# Mutations in a nanobody directed at a SnoaL-like domain

A surface that mixes exposed hydrophobic side chains with amides and charges poses an awkward chemical problem: a binder must cover the nonpolar patches while compensating the polar groups that it removes from water. The target here, a SnoaL-like domain-containing protein, presented such a surface across its helices and neighbouring loops.

Target sequence: MALGNEETTIRALATRFFDAIEVGDIDTMISSFTPDAEIWHNTDEMVVSRDQTAQILSGMVQRIKNIKYANRRLAVFPGGFVQQHVLEGNRVHDGEKVRLPCALVCRVENAKITRLDEYFDSAHVETFRKFSSQSHV

Starting nanobody sequence: QVQLQESGGGLVQAGGSLRLSCAASGSDLKDYFLGWYRQAPGKQRELVAVIFPRGTYDADSVKGRFTISRDNAKNTVYLQMDSLRPEDTAVYYCNAISAKNYRDDYWGQGTQVTVSS

Folding the sequences together gives this model.
Amino acid sequence: MALGNEETTIRALATRFFDAIEVGDIDTMISSFTPDAEIWHNTDEMVVSRDQTAQILSGMVQRIKNIKYANRRLAVFPGGFVQQHVLEGNRVHDGEKVRLPCALVCRVENAKITRLDEYFDSAHVETFRKFSSQSHV
Amino acid sequence: QVQLQESGGGLVQAGGSLRLSCAASGSDLKDYFLGWYRQAPGKQRELVAVIFPRGTYDADSVKGRFTISRDNAKNTVYLQMDSLRPEDTAVYYCNAISAKNYRDDYWGQGTQVTVSS
Repeated sequence: MALGNEETTIRALATRFFDAIEVGDIDTMISSFTPDAEIWHNTDEMVVSRDQTAQILSGMVQRIKNIKYANRRLAVFPGGFVQQHVLEGNRVHDGEKVRLPCALVCRVENAKITRLDEYFDSAHVETFRKFSSQSHV
Repeated sequence: QVQLQESGGGLVQAGGSLRLSCAASGSDLKDYFLGWYRQAPGKQRELVAVIFPRGTYDADSVKGRFTISRDNAKNTVYLQMDSLRPEDTAVYYCNAISAKNYRDDYWGQGTQVTVSS
């Protein structure tokens, strides 16, 4: 019973969070976290704040168009969720299609994310982040 | 490495305006996601606005009142603050995150803004 209500809440949170990023709704993304939430990526092993993550994601939605969190596989557990997906899009500067397969684990308290650990392959991340300094405005 | 220096803070009456500047040296700002943050006493530092090559983001608490902009020739980012309120009282910080690696970030020293009622 308690897990059923919690599961519904966590599933709604996860869906809203990624849907918001797809449309560049940074305010909804920010409000999905507690103010002191920690965001970590396996590629640099750094913990960054919610607000720094918002700054980074705001930049991402300007450099990659047609953002889609494709093939979402969401598993909810008590106090959190795991999602696997493919982050897809097209680089604005050259139109090239890019794909970033990901897995992430989130801790959730009171319908807000308190910790997000994201795992992806460094080779995919390199293609995702590529840009040309000559054509960039 | 980019170095950032804020200026333009001060004491202002509620309803008034200030323009903050963040001068950059050591690197070209066009390669960074640039932001303004603020920190009120006893509070966590919070994002106020971001500017990048083709757009901006403003936090809901300041939307319609604050405007981030930049002058690439002067390598400077600005925060125009209008309709100021006492709750805007804070130290304001400039931040740059590398658009190449999304990881390396640099902070200024901060400038105090005090809004009296």

All structures and effects on binding were computed, and none was tested experimentally. Residues are numbered sequentially along each chain, rather than by an antibody convention.

In the starting model, binder Phe33, Tyr37, Val50, Asn95 and Ile97 surrounded the helical target residue Gln55. CDR2 extended to target Ile26, Asp27 and Ile30, while CDR3 reached Asp44, Met46, Ile56 and Arg129.

## V50Y, Y57T and Y102Q

When V50Y, Y57T and Y102Q were tried, modelled binding dropped below that of the starting design. In CDR2, Val50 had rested against target Gln55 and Tyr57 against Ile26, Asp27 and Ile30, while CDR3 Tyr102 had met target Ile56 and Arg129. No reliable pose emerged, so crowding at position 50 and loss of the other rings remained only possible explanations.

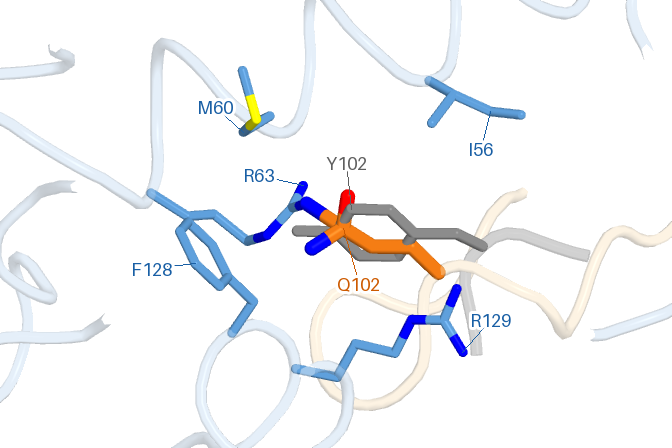
Y102Q near target Ile56 and Arg129, with the old side chain gray, the new one orange and target residues blue. These views use one predicted model apiece and draw its polar contacts as dashes; a bond that most other predictions lack is treated as absent in the text.

## N101S

The N101S variant was expected to bind less well than the starting design. CDR3 Asn101 had formed a backbone hydrogen bond to target Arg129, which serine could in principle retain. The variant could not be placed with confidence, and the contacts did not explain the decline.

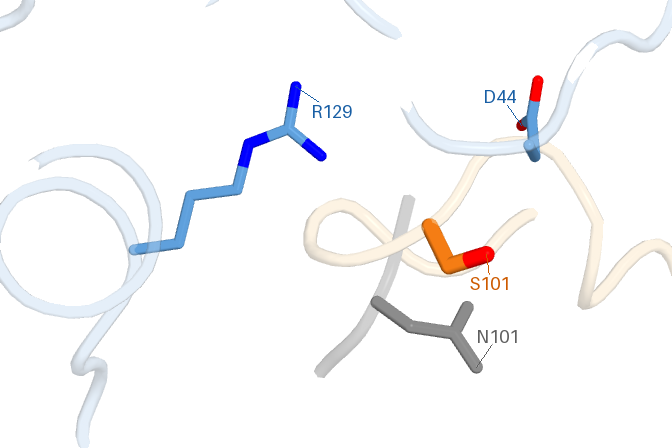
N101S beside target Asp44 and Arg129.

## Y57H, A99L, Y102R and D105E

Y57H in CDR2, with A99L, Y102R and D105E in CDR3, disfavored predicted binding. Both tyrosines had covered target isoleucines, binder Ala99 had grazed target Arg63 and Phe131, and binder Asp105 had hydrogen-bonded to target Gln52. More polar replacements for the tyrosines may have cost packing, but the pose was uncertain and no mutation could be singled out.

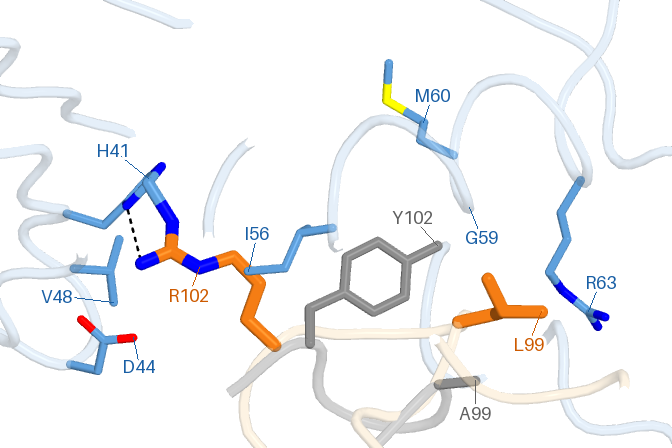
Y102R and A99L among target Asp44, Ile56, Met60 and Arg63.

## G35N, R54L, G55S and A59K

With G35N, R54L, G55S and A59K, computed binding weakened. CDR1 Gly35 had only brushed target Gln55; in CDR2, Arg54 and Gly55 had brushed target Gln62, and Ala59 had no persistent partner. Replacing glycines can strain a backbone, although no dependable pose was available to support that interpretation.

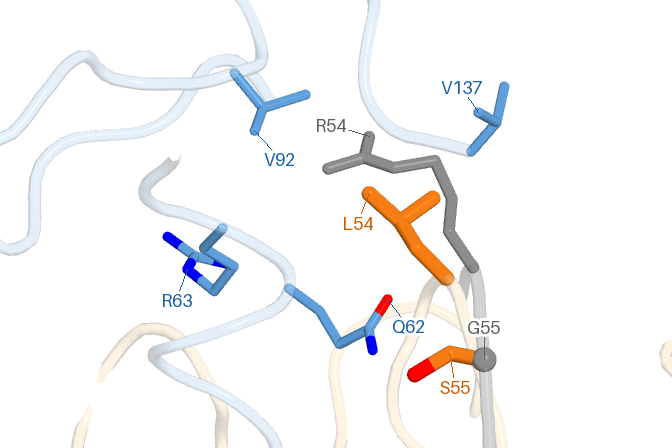
R54L and G55S near target Gln62 and Arg63, with the variant overlaid on the earlier pose.

## R54Y, Y57W, Y102Q and R103K

The predicted affinity conferred by R54Y, Y57W, Y102Q and R103K trailed that of the starting design. Besides altering peripheral binder Arg54, this set enlarged the ring facing target Ile26 and Ile30, removed the ring facing Ile56, and replaced the CDR3 arginine lying against target Asp44 and Met46. The new arrangement was unresolved, and the contributions could not be separated.

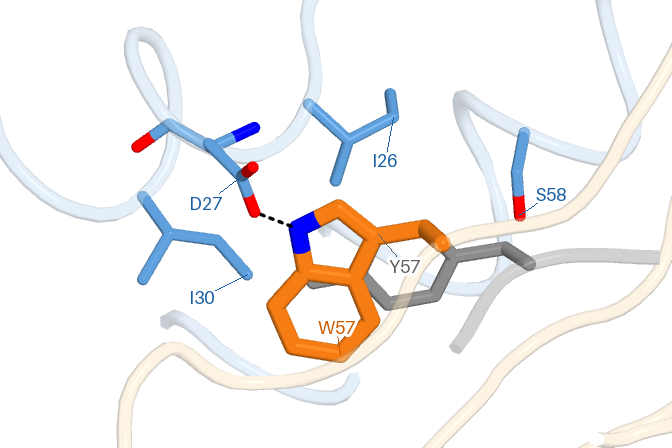
Y57W beside target Ile26, Asp27 and Ile30.

## Y57F

Y57F was tried alone, and binding dropped according to the model. Phenylalanine kept the ring of binder Tyr57 but lacked the hydroxyl suited to hydrogen bonding with target Asp27. A wholly nonpolar ring may have been a poor neighbour for that carboxylate, though no trustworthy pose showed this. The starting design remained the best design so far.

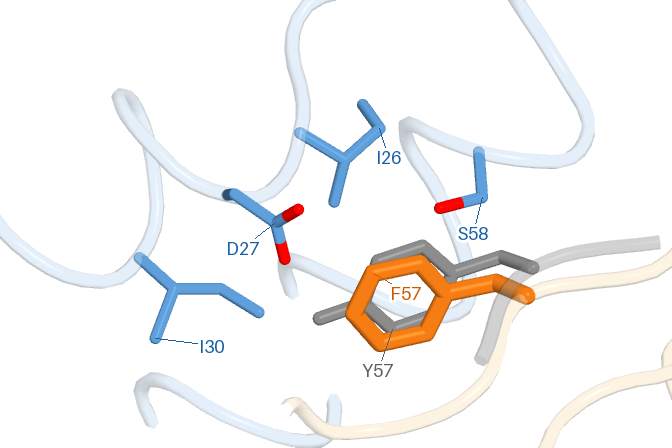
Y57F beside target Ile26, Asp27, Ile30 and Ser58.

## P53G

The P53G variant was expected to bind far better than the starting design, and it was carried forward. Neither proline nor glycine at this CDR2 position made steady contact with the target, but other contacts shifted. Binder Leu47 gained packing against target Ala54, binder Val50 reached target Ser58, and binder Phe52 exchanged target Ser58 for Arg63. Binder Tyr37 lost its packing against target Asp51. Releasing the backbone constraint of proline plausibly let the loop settle differently against the helix.

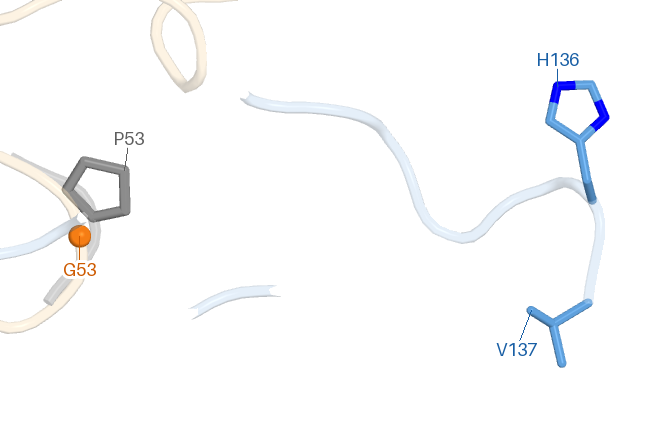
P53G with target His136 and Val137.

## K30R, G55S and N101R

K30R, G55S and N101R, spread across the three CDRs, strongly disfavored modelled binding relative to the P53G design. Binder Lys30 had lacked a steady partner, Gly55 had skimmed target Gln62, and the binder's Asn101 backbone had bonded to target Arg129. Disturbed loop geometry was conceivable, but the variant gave no credible pose, and these contacts did not account for so large a loss.

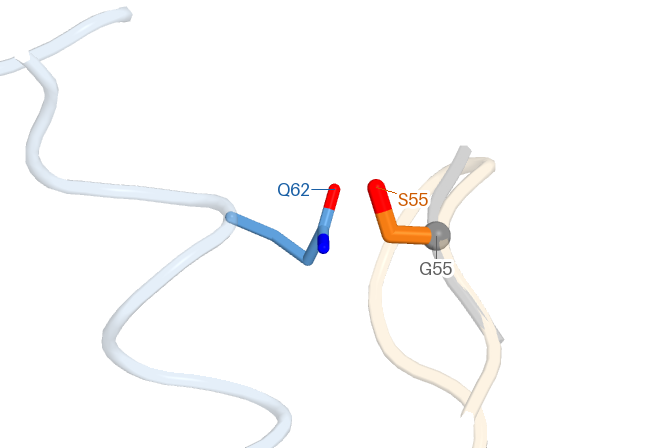
G55S near target Gln62, with the variant overlaid on the earlier pose.

## Y102H

With Y102H, predicted binding weakened greatly. In the best design so far, CDR3 Tyr102 lay against target Ile56, Arg63 and Arg129 and hydrogen-bonded to Arg63. The histidine variant could not be positioned reliably, but its shorter side chain may have failed to span the hydrophobic surface and the polar groups beyond it.

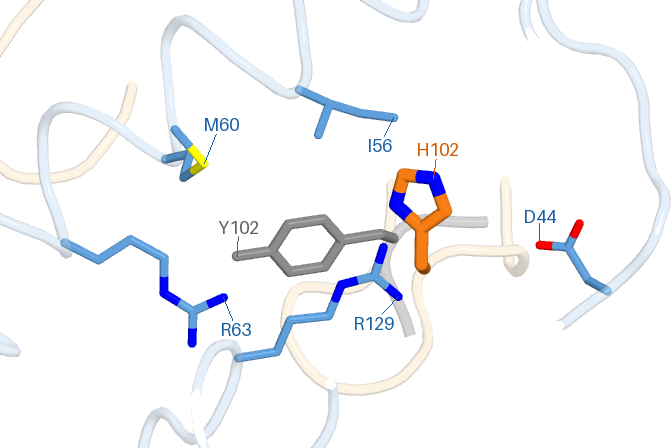
Y102H among target Ile56, Arg63 and Arg129, with the variant overlaid on the earlier pose.

## F33N, L34I and D105N

The computed affinity conferred by F33N, L34I and D105N exceeded that of the P53G design, and all three were retained. In CDR1, Asn33 kept the backbone hydrogen bond to target Gln55 and leaned on that residue, giving up the phenylalanine's contacts with target Ile56, Gly59 and Arg63. Binder Ile34 remained marginal, while CDR3 Asn105 preserved the hydrogen bond to target Gln52 without a negative charge.

Elsewhere, binder Asp31 gained a hydrogen bond to target Ser133, whereas binder Ala99 and Asn101 lost backbone bonds to target Arg63 and Arg129, respectively. Neutral amides may have suited this glutamine-bearing helix, but the gain belonged to the whole set.

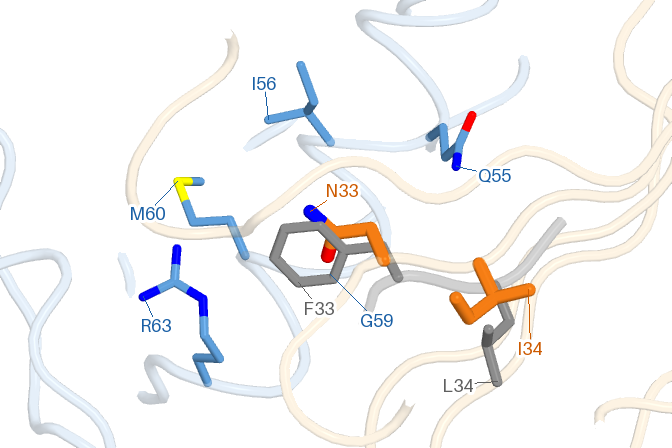
F33N and L34I beside target Gln55, Ile56, Gly59 and Arg63.

## K30D, Y57W, A99P and R103K

When K30D, Y57W, A99P and R103K were tried, modelled binding rose, making this the best design so far. Binder Trp57 covered target Ile26, Asp27 and Ile30 without the tyrosine's hydrogen bond. In CDR3, Pro99 still met target Arg63 and Phe131, and Lys103 still met target Asp44 and Met46. Binder Asp30 only grazed the target loop around Ser133, where lysine had packed.

The salt bridge from binder Lys63 to target Asp27 disappeared, as did packing between binder Ile97 and target Gln52. Contacts alone therefore did not explain the gain, though a broader ring or a stiffer CDR3 might have contributed.

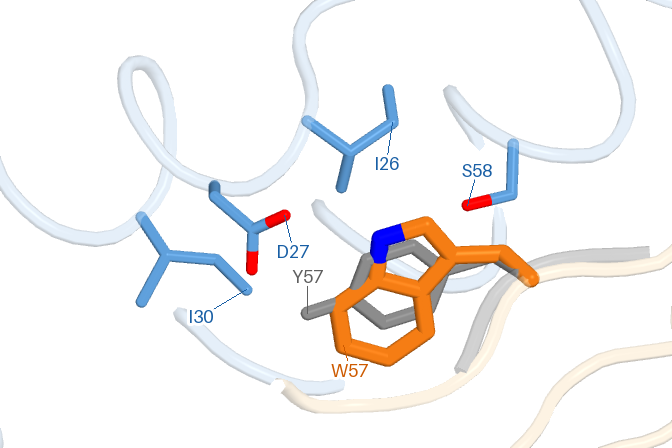
Y57W against target Ile26, Asp27 and Ile30.

## D28H

Binding of the D28H variant was expected to stay about level with the best design so far. CDR1 Asp28 had no consistent partner, whereas histidine rested against target His136. This contact near the chain terminus was perhaps too peripheral to matter, and the mutation was not kept.

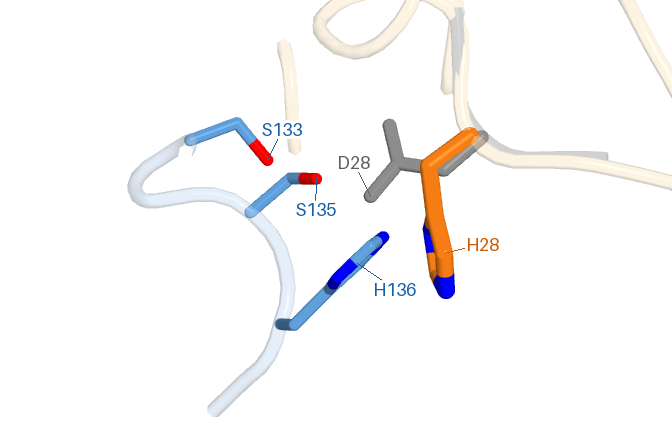
D28H near target Ser133, Ser135 and His136.

## W57Y, K100F and Y102R

W57Y, K100F and Y102R together had a roughly neutral influence on predicted binding and were not adopted. Binder Tyr57 and Lys63 recovered their polar links to target Asp27, and binder Phe100 extended its packing from target Phe131 to Arg129 and Lys130.

Binder Arg102 stayed against target His41 and Ile56 but left Arg129, gaining a salt bridge to Asp44, a hydrogen bond to the Met46 backbone, and packing against Met46 and Val48. Binder Asn95 lost its backbone bond to target Gln55, and binder Lys103 left target Asp44. These gains and losses may have cancelled.

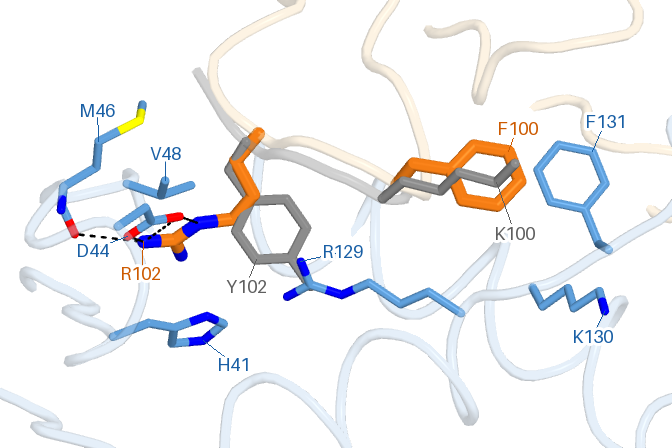
Y102R and K100F among target His41, Asp44, Met46, Arg129 and Phe131.

## N33M

With N33M, modelled binding held about steady, so asparagine was kept. Binder Met33 preserved the backbone bond to target Gln55 and added nonpolar contact with Ile56 and Gly59. Binder Lys100 exchanged its bond to target Arg129 for one to the Phe131 backbone, binder Tyr37 lost its bond to the target Gln52 backbone, and binder Tyr102 left target Asp44. The extra packing apparently brought no net advantage.

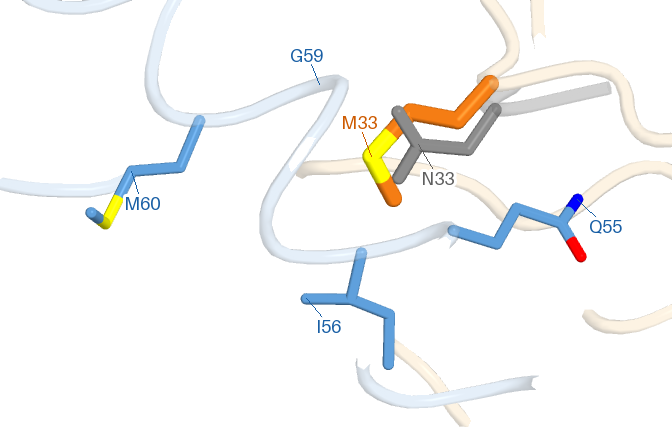
N33M beside target Gln55, Ile56 and Gly59.

## I34N, P99W and N105T

The predicted affinity conferred by I34N, P99W and N105T fell far behind that of the best design so far. Binder Trp99 lay across target Gly59, Met60 and Arg63, abandoning the proline's contact with Phe131. Binder Thr105 lost the hydrogen bond to target Gln52, while binder Asn34 remained marginal but introduced polarity at a position that usually faces the nanobody core.

Binder Tyr37 and Asn95 also lost backbone-mediated bonds to target Gln52 and Gln55, respectively. Binder Phe52 shifted from target Phe131 to Gln62, and binder Tyr102 reached target Val48. Erosion of the central hydrogen bonds was a plausible cause, although no mutation was isolated.

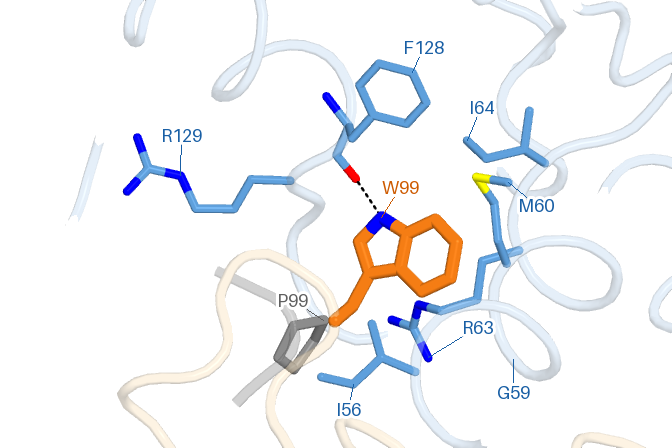
P99W among target Gly59, Met60 and Arg63.

## The resulting design and the preferences of the site

The best design overall carried K30D, F33N, L34I, P53G, Y57W, A99P, R103K and D105N. Its interface was modelled with confidence, and it was predicted to bind far better than the starting nanobody.

Final sequence: QVQLQESGGGLVQAGGSLRLSCAASGSDLDDYNIGWYRQAPGKQRELVAVIFGRGTWDADSVKGRFTISRDNAKNTVYLQMDSLRPEDTAVYYCNAISPKNYKDNYWGQGTQVTVSS

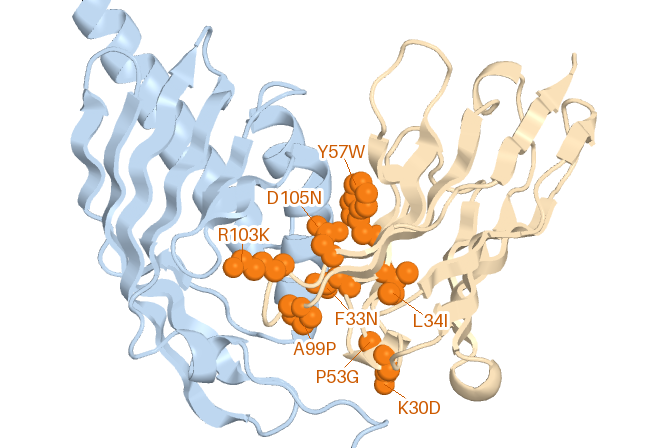
The final complex, with the target pale blue, the binder pale orange and side chains that differ from the start as orange spheres.

The predictions favored a polar centre, in which binder Tyr37, Asn95, Asn105 and the backbones at positions 33 and 47 hydrogen-bonded to target Asp51, Gln52 and Gln55. Hydrophobic binder Leu47, Val50, Phe52 and Ile97 lined the same helix, and position 33 accepted asparagine or methionine. Glycine at binder position 53 gave the only gain traceable to a single mutation, apparently by helping its neighbours to pack.

Around this centre, the models favored an aromatic residue bearing a polar group, tyrosine or tryptophan, at binder position 57 over target Ile26, Asp27 and Ile30. At position 102 they favored a long side chain with a polar tip over target Ile56, namely tyrosine, with arginine tolerated in one combination. They argued against binder Phe57, Ser101 and His102 individually and, less certainly, against sets that replaced Gly55 or put a bulky residue at position 99. Added peripheral contacts offered little predicted benefit, whereas the designs carried forward all preserved hydrogen bonding around target Gln55.